# Fitting a nanobody to a bacterial ThiS family protein

The site on this bacterial ThiS family protein mixes aromatic rings, prolines and aliphatic side chains with polar groups and lysines. A nanobody must cover the oily parts while leaving the polar ones with hydrogen-bond partners or access to water.

Target sequence: MTVKINIPPFFQHLTGSVKIFEAGGSTVGECLNELVRQYPEIKSKLFTRNGRLLKGLNVFINGESAYPGELARPVRDGDKLHITYVMVGG

Starting nanobody: EVQLVESGGGLVQPGRSLTLSCAASGSTLANYGVGWYRQAPGKQRELVAAILGGLLLYADSVKGRFTISRDNAKNSIYLQMNSLRPEDTALYYCAREDSDEYGGLYWGQGTQVTVSS

The predicted pose of the binder on its target:
């Protein structure tokens, strides 16, 4: 099972210039944990100390927002996850 | 589309300071991730500093010496560079997140900083 995570440009120096990380797992949270396990320096850029997503971070699955409850959202083989800090107006 | 123009580069002696500016036009910098990158000859472009919502990022090599800031009223970001070292010599680029292309950045043309005796 492979889910593709687009690495935010501002973090690509922490992944050895990898732009797309391929993760296993059945939820967004599991995919992000695999990314952090491989690249531990990203952990503090994604999560608070309590394991919650940082405020202002946006996660999209195939172009659709995973908000609310992002980490528990199910994923399927071939899904694309995007992480961004672009604040959408409202 | 956003257009980014850097300025403030130059030749300075080690230990001195420079302030880089990046002015945006065509679109706003407000509410977007923004940052500064640099590229030394023969090396890949590397992140120097970024503002991502409430998160400030700095390369380890510049922590404590460089400060990024944003002035939304002037649609600009800045990089205050203190205690400059020869290894800071590079072409410095301003960047903003591309909301229409995930993983993409809009870039400026760059401004050269040379730190030399």
């Amino acid at each position: 099972m492979t889910v593709k995570i687009n690495i935010p440009p501002f973090f690509q120096h922490l992944t050895g210039s990898v732009k797309i990380f391929e993760a296993g797992g059945s939820t967004v949270g599991e995919c992000l944990n695999e990314l952090v396990r491989q690249y531990p320096e990203i952990k503090s850029k994604l999560f608070t100390r309590n394991g919650r997503l940082l405020k202002g971070l946006n996660v999209f699955i195939n172009g659709e927002s995973a908000y609310p409850g992002e980490l528990a959202r199910p994923v399927r083989d071939g899904d694309k996850l995007h992480i961004t800090y672009v604040m959408v107006g409202g | 589309e956003v257009q980014l123009v850097e300025s403030g580069g130059g030749l300075v002696q080690p230990g001195r300071s420079l302030t880089l500016s990046c002015a945006a036009s065509g679109s706003t910098l407000a509410n977007y991730g923004v940052g500064w990158y640099r590229q030394a000859p023969g090396k890949q472009r590397e992140l120097v500093a970024a503002i991502l919502g409430g998160l400030l990022l700095y390369a380890d090599s510049v922590k404590g010496r460089f400060t990024i800031s944003r002035d939304n009223a002037k649609n600009s970001i800045y990089l205050q560079m203190n205690s400059l070292r020869p290894e800071d010599t590079a072409l410095y680029y301003c960047a903003r997140e591309d909301s229409d292309e995930y993983g993409g950045l809009y870039w400026g043309q760059g401004t050269q900083v040379t730190v030399s005796s």

The structures and binding effects described here are a prediction model's presumably sensible guesses, and none has been measured. Residues are numbered sequentially along each chain, without an antibody numbering scheme. Every mutation is in the binder, and each design is built on and compared with the best design so far.

## CDR2 and its neighbours

What happens with G33->S and L57->R, where G33 in CDR1 grazes target F10 and L57 in CDR2 rests on target F11 and K45?

Prediction: The pair is expected to reduce affinity, and no reliable complex emerges. Arginine may be repelled by target K45, or serine may crowd F10.

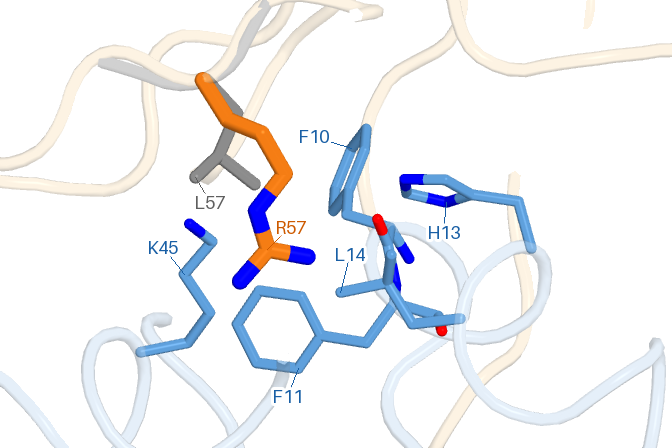
L57->R is overlaid on the earlier pose, with the old side chain gray, the new one orange and target residues, including F11 and K45, blue. Here and below, any dashes link polar atoms that lie close in one sampled model; only those that persist from model to model count as bonds in the text.

L52 in CDR2 lies against target F10, F11 and Y85, and Y102 in CDR3 against target H82. What do L52->V and Y102->F do together?

Prediction: They are predicted to be neutral and are not kept. V52 retains leucine's partners, F102 meets target F60, H82 and T84, and binder L57 reaches target F10. Additional contacts need not improve a design.

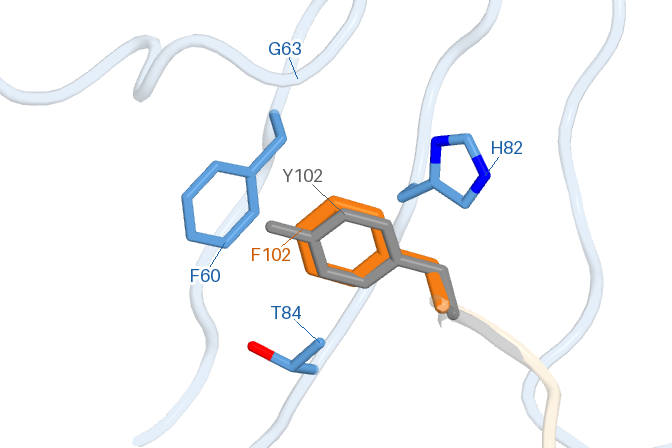
Y102->F is shown with target F60, H82 and T84.

What if L52->K puts lysine among target F10, F11 and Y85?

Prediction: Predicted affinity decreases, and the binder's placement becomes uncertain. Burying a charge among these rings probably costs too much lost hydration.

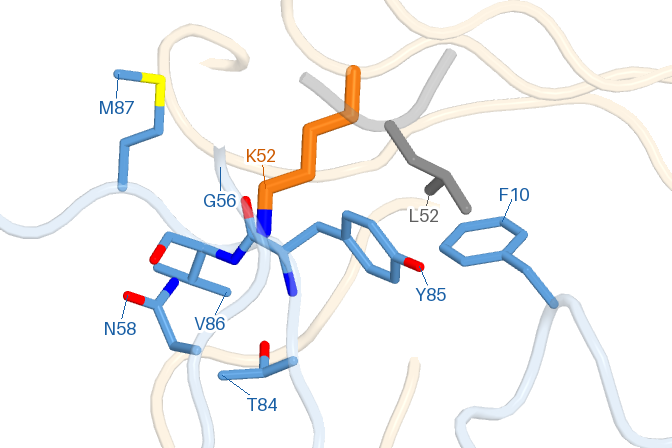
L52->K is overlaid on the earlier pose near target F10, T84 and Y85.

A50 in CDR2 touches target F10 with its methyl group. How does A50->F fare?

Prediction: It is predicted to weaken binding, with no dependable bound structure. Aromatic rings can pair well, but this spot probably lacks room for another.

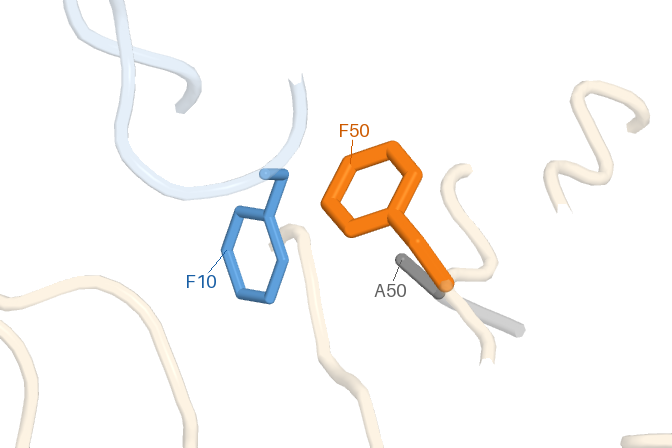
A50->F is shown beside target F10.

## CDR3 and the tip of CDR2

E97 in CDR3 contacts target F10 and V86 and hydrogen-bonds to T84 and the V86 backbone. What follows from E97->D?

Prediction: The mutation is predicted to be deleterious and leaves the complex unresolved. Aspartate keeps the charge but is one methylene shorter, so reach seems to matter.

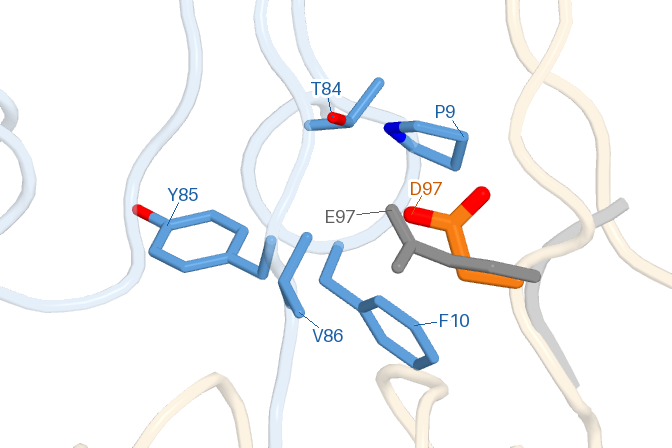
E97->D is shown with target F10, T84 and V86.

G54 in CDR2 has no steady target partner, and G103 in CDR3 only brushes target P9 and Q12. What about G54->Y with G103->T?

Prediction: Predicted affinity increases, and both mutations are carried forward. Y54 lies on target K55 and G56, T103 meets target N6, and binder Y102 gains contact with target T84 and V86. Either new side chain might extend the interface or steady a flexible loop.

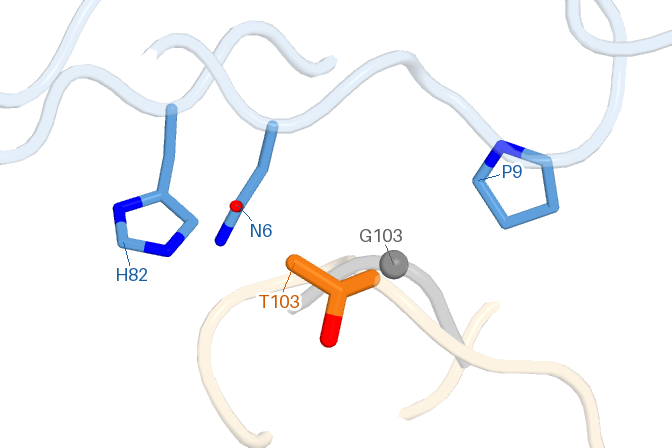
G103->T is shown with target N6, P9 and H82.

How do L52->A and Y54->L fare, shrinking the residue on target F10, F11 and Y85 and the one on target K55 and G56?

Prediction: Predicted affinity is about unchanged, so neither is adopted. A52 holds only target Y85, and L54 of the binder only K55. Binder Y37 loses its hydrogen bond to target P9, while CDR3 gains backbone hydrogen bonds with target N6 and Q12, perhaps in compensation.

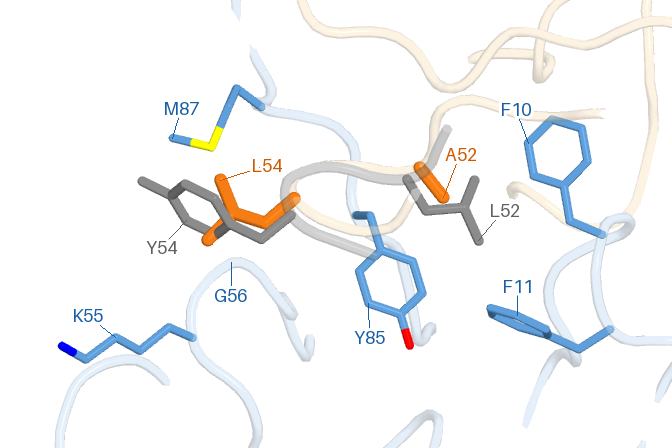
L52->A and Y54->L are shown with target F10, F11, K55 and Y85.

What does Y54->Q alone do, replacing the ring on target K55 and G56 with an amide?

Prediction: It is predicted to be neutral, and tyrosine stays. Q54 makes no lasting target contact, so the ring's packing appears dispensable. This hints that the earlier gain comes from T103, or simply from replacing glycine.

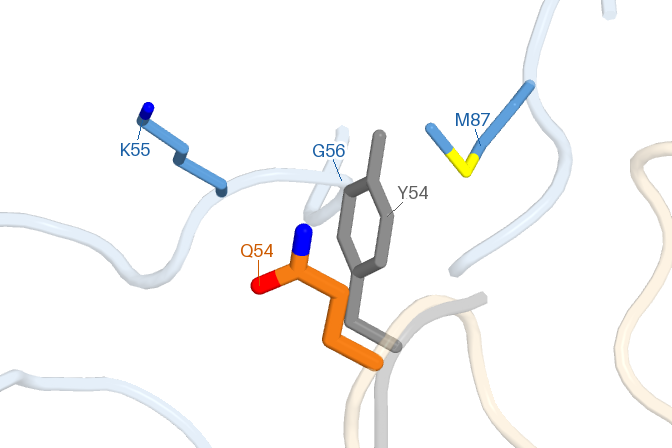
Y54->Q is shown with target K55, G56 and M87.

## CDR1 and the surface facing target F10

N31 in CDR1 touches target M87, and their backbones share a hydrogen bond. What is the effect of N31->W?

Prediction: Affinity is expected to stay about the same, and N31 remains. W31 lies against target V86 and M87, but the backbone bond is absent and binder Y102 leaves V86. The gains and losses may cancel.

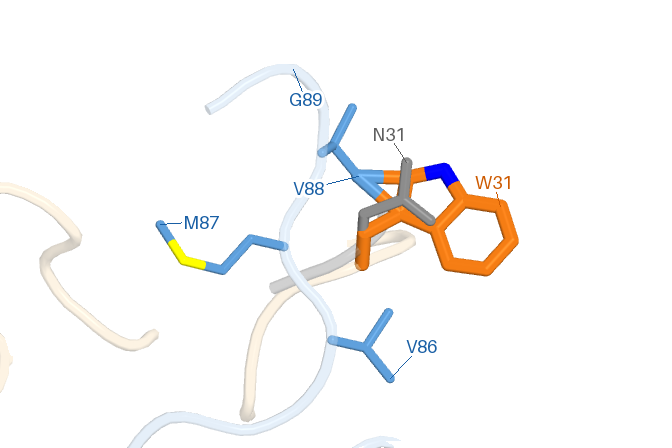
N31->W is shown with target V86, M87 and V88.

G35 in CDR1 makes only glancing contact with target F10. What happens with G35->K?

Prediction: Predicted affinity decreases sharply, and the binder cannot be placed with confidence. A long, charged side chain probably finds neither space nor water here.

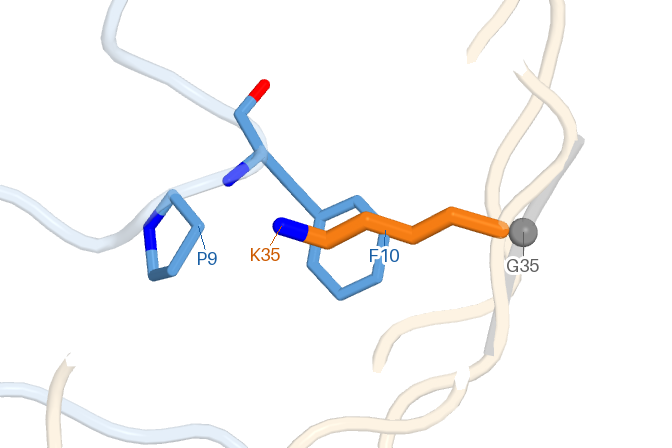
G35->K is overlaid on the earlier pose beside target P9 and F10.

Nearby G33 lightly touches target F10 and V86. How does G33->R fare?

Prediction: It is expected to reduce affinity and yields no trustworthy complex. Glycine's lack of a side chain may be what lets the target approach.

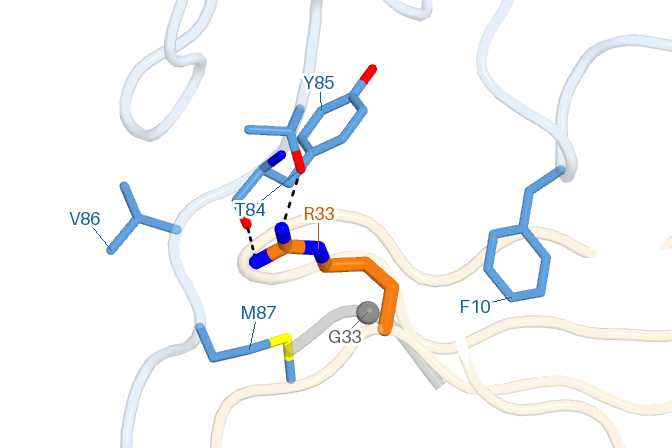
G33->R is shown with target F10, Y85 and V86.

In CDR3, E101 hydrogen-bonds to target H82, and L105 covers target P9 and F10. What results from E101->D with L105->G?

Prediction: The pair is predicted to be strongly deleterious, with no clear binding arrangement. Losing leucine's nonpolar cover is a plausible cause, although the shorter acid may contribute.

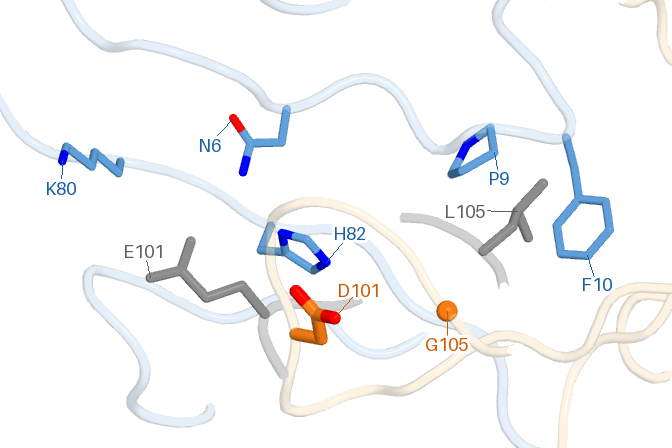
L105->G and E101->D are shown with target P9, F10 and H82.

What about Y32->F and G35->F in CDR1, where Y32 rests on target V86 and G35 skims target F10?

Prediction: They are predicted to weaken binding greatly, and no convincing complex forms. Crowding at position 35 would agree with the lysine result, but the loss of the Y32 hydroxyl is not tested separately.

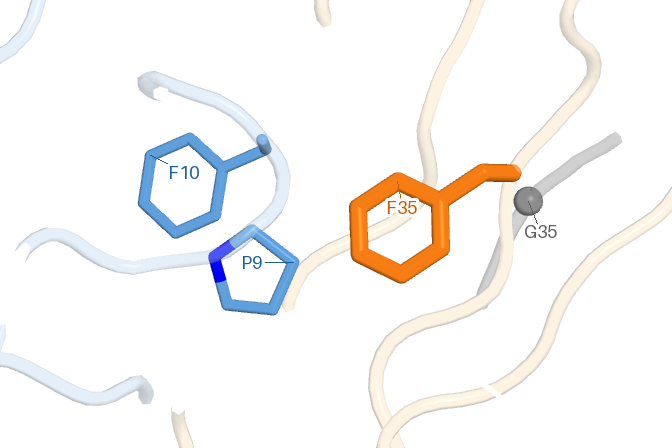
G35->F is shown with target P9 and F10.

## CDR3 along the target's strands

Binder Y102 now sits against target T84 and V86. What does Y102->W do?

Prediction: It is expected to enhance affinity and joins the best design so far. W102 contacts target H82 and T84 and makes a backbone hydrogen bond with N6, while binder T103 gains one with target Q12. The broader ring may seat the loop better against the strands.

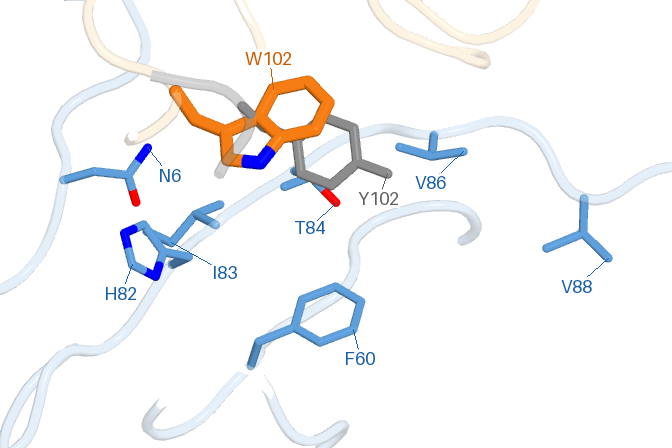
Y102->W is shown with target N6, H82 and T84.

Besides that bond to target Q12, T103 touches target N6 and K19. What follows from T103->N?

Prediction: Predicted affinity decreases, despite new contacts elsewhere. N103 touches target N6 and P9 but gives up K19 and the Q12 bond, and binder W102 loses target T84. Threonine's branched shape may hold the loop in a better position.

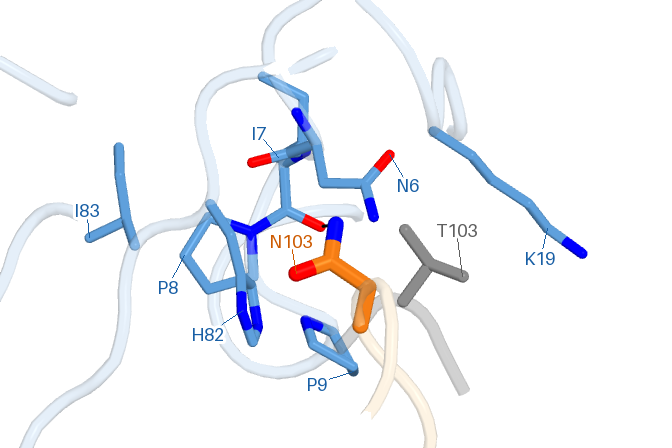
T103->N is shown with target N6, P9 and K19.

What if L52->F, facing target F10, F11 and Y85, is combined with T103->E, facing target N6, Q12 and K19?

Prediction: The combination is expected to reduce affinity greatly. F52 adds target P8 and T84 to its partners, while E103 hydrogen-bonds to target N6 but loses Q12 and K19. The ring may overfill its space, or glutamate may disturb CDR3.

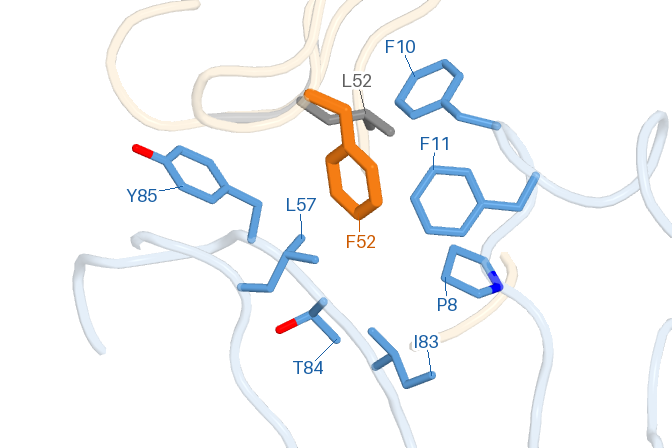
L52->F is shown with target P8, F10, F11 and Y85.

In the best design so far, E101 only grazes target N6 and H82. How does E101->Y fare?

Prediction: It is predicted to be deleterious. Y101 hardly reaches target H82, and binder L55 gains target Y85. These contacts do not explain the loss.

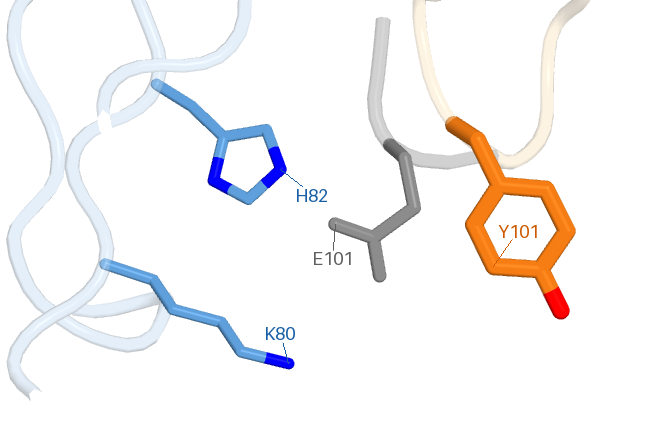
E101->Y is shown with target K80 and H82.

## CDR2 against the target's loops

Binder Y54 lies on target K55 and G56. What happens with Y54->W?

Prediction: The mutation is predicted to weaken binding. W54 moves to target L54 and Y85, and binder L55 trades target K45 for Y85. Since smaller residues are tolerated here, the bulkier ring may be displacing the loop.

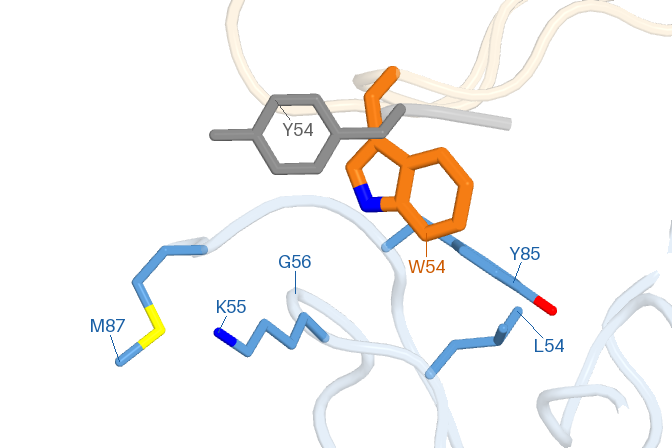
Y54->W is shown with target L54, K55, G56 and Y85.

L52 still contacts target F10, F11 and Y85. What does L52->V do on its own?

Prediction: Predicted affinity increases greatly, and valine is kept. V52 has the same partners, while binder L55 gains target L54 and binder E97 gains target P9. A shorter side chain may let the surfaces settle closer. The same mutation is predicted to be neutral alongside Y102->F in the starting design, so its value seems to depend on the surrounding residues.

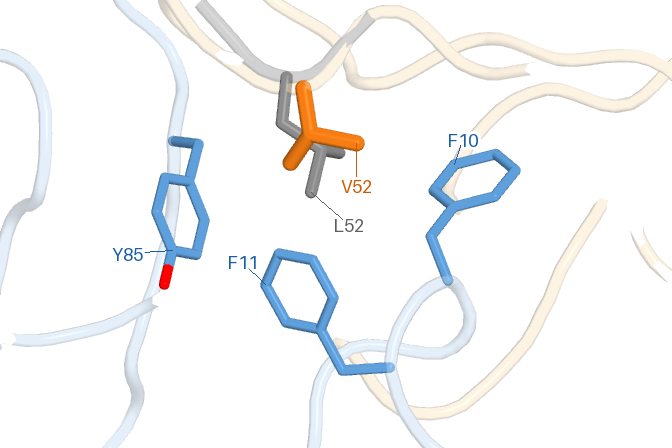
L52->V is shown with target F10, F11 and Y85.

## The whole interface

The best design overall carries L52->V, G54->Y, Y102->W and G103->T. Its interface is modelled with confidence, and it is predicted to bind far better than the start.

Final sequence: EVQLVESGGGLVQPGRSLTLSCAASGSTLANYGVGWYRQAPGKQRELVAAIVGYLLLYADSVKGRFTISRDNAKNSIYLQMNSLRPEDTALYYCAREDSDEWTGLYWGQGTQVTVSS

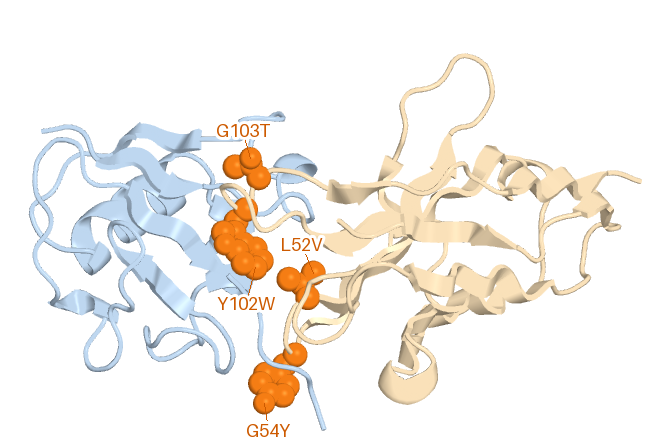
The final complex has the target in pale blue and the binder in pale orange, with mutated side chains as orange spheres.

The predictions favor a close-fitting, mostly nonpolar surface around target P9, F10, F11 and Y85. Binder Y37 and L47 in the framework, A50, V52, L55 and L57 in CDR2, and L105 in CDR3 supply it. Small residues suit its centre: glycine at 33 and 35, alanine at 50 and, with the final loops, valine at 52. Added bulk or charge at these positions is best avoided.

In CDR3, the predictions favor glutamate at 97 and 101, tryptophan at 102 against target H82 and T84, and threonine at 103, with backbone hydrogen bonds to target N6 and Q12. Binder positions 31 and 54 appear more forgiving, although tryptophan at 54 is disfavored. Throughout, a side chain's fit with its neighbours is a better guide to predicted affinity than how much of the target it touches.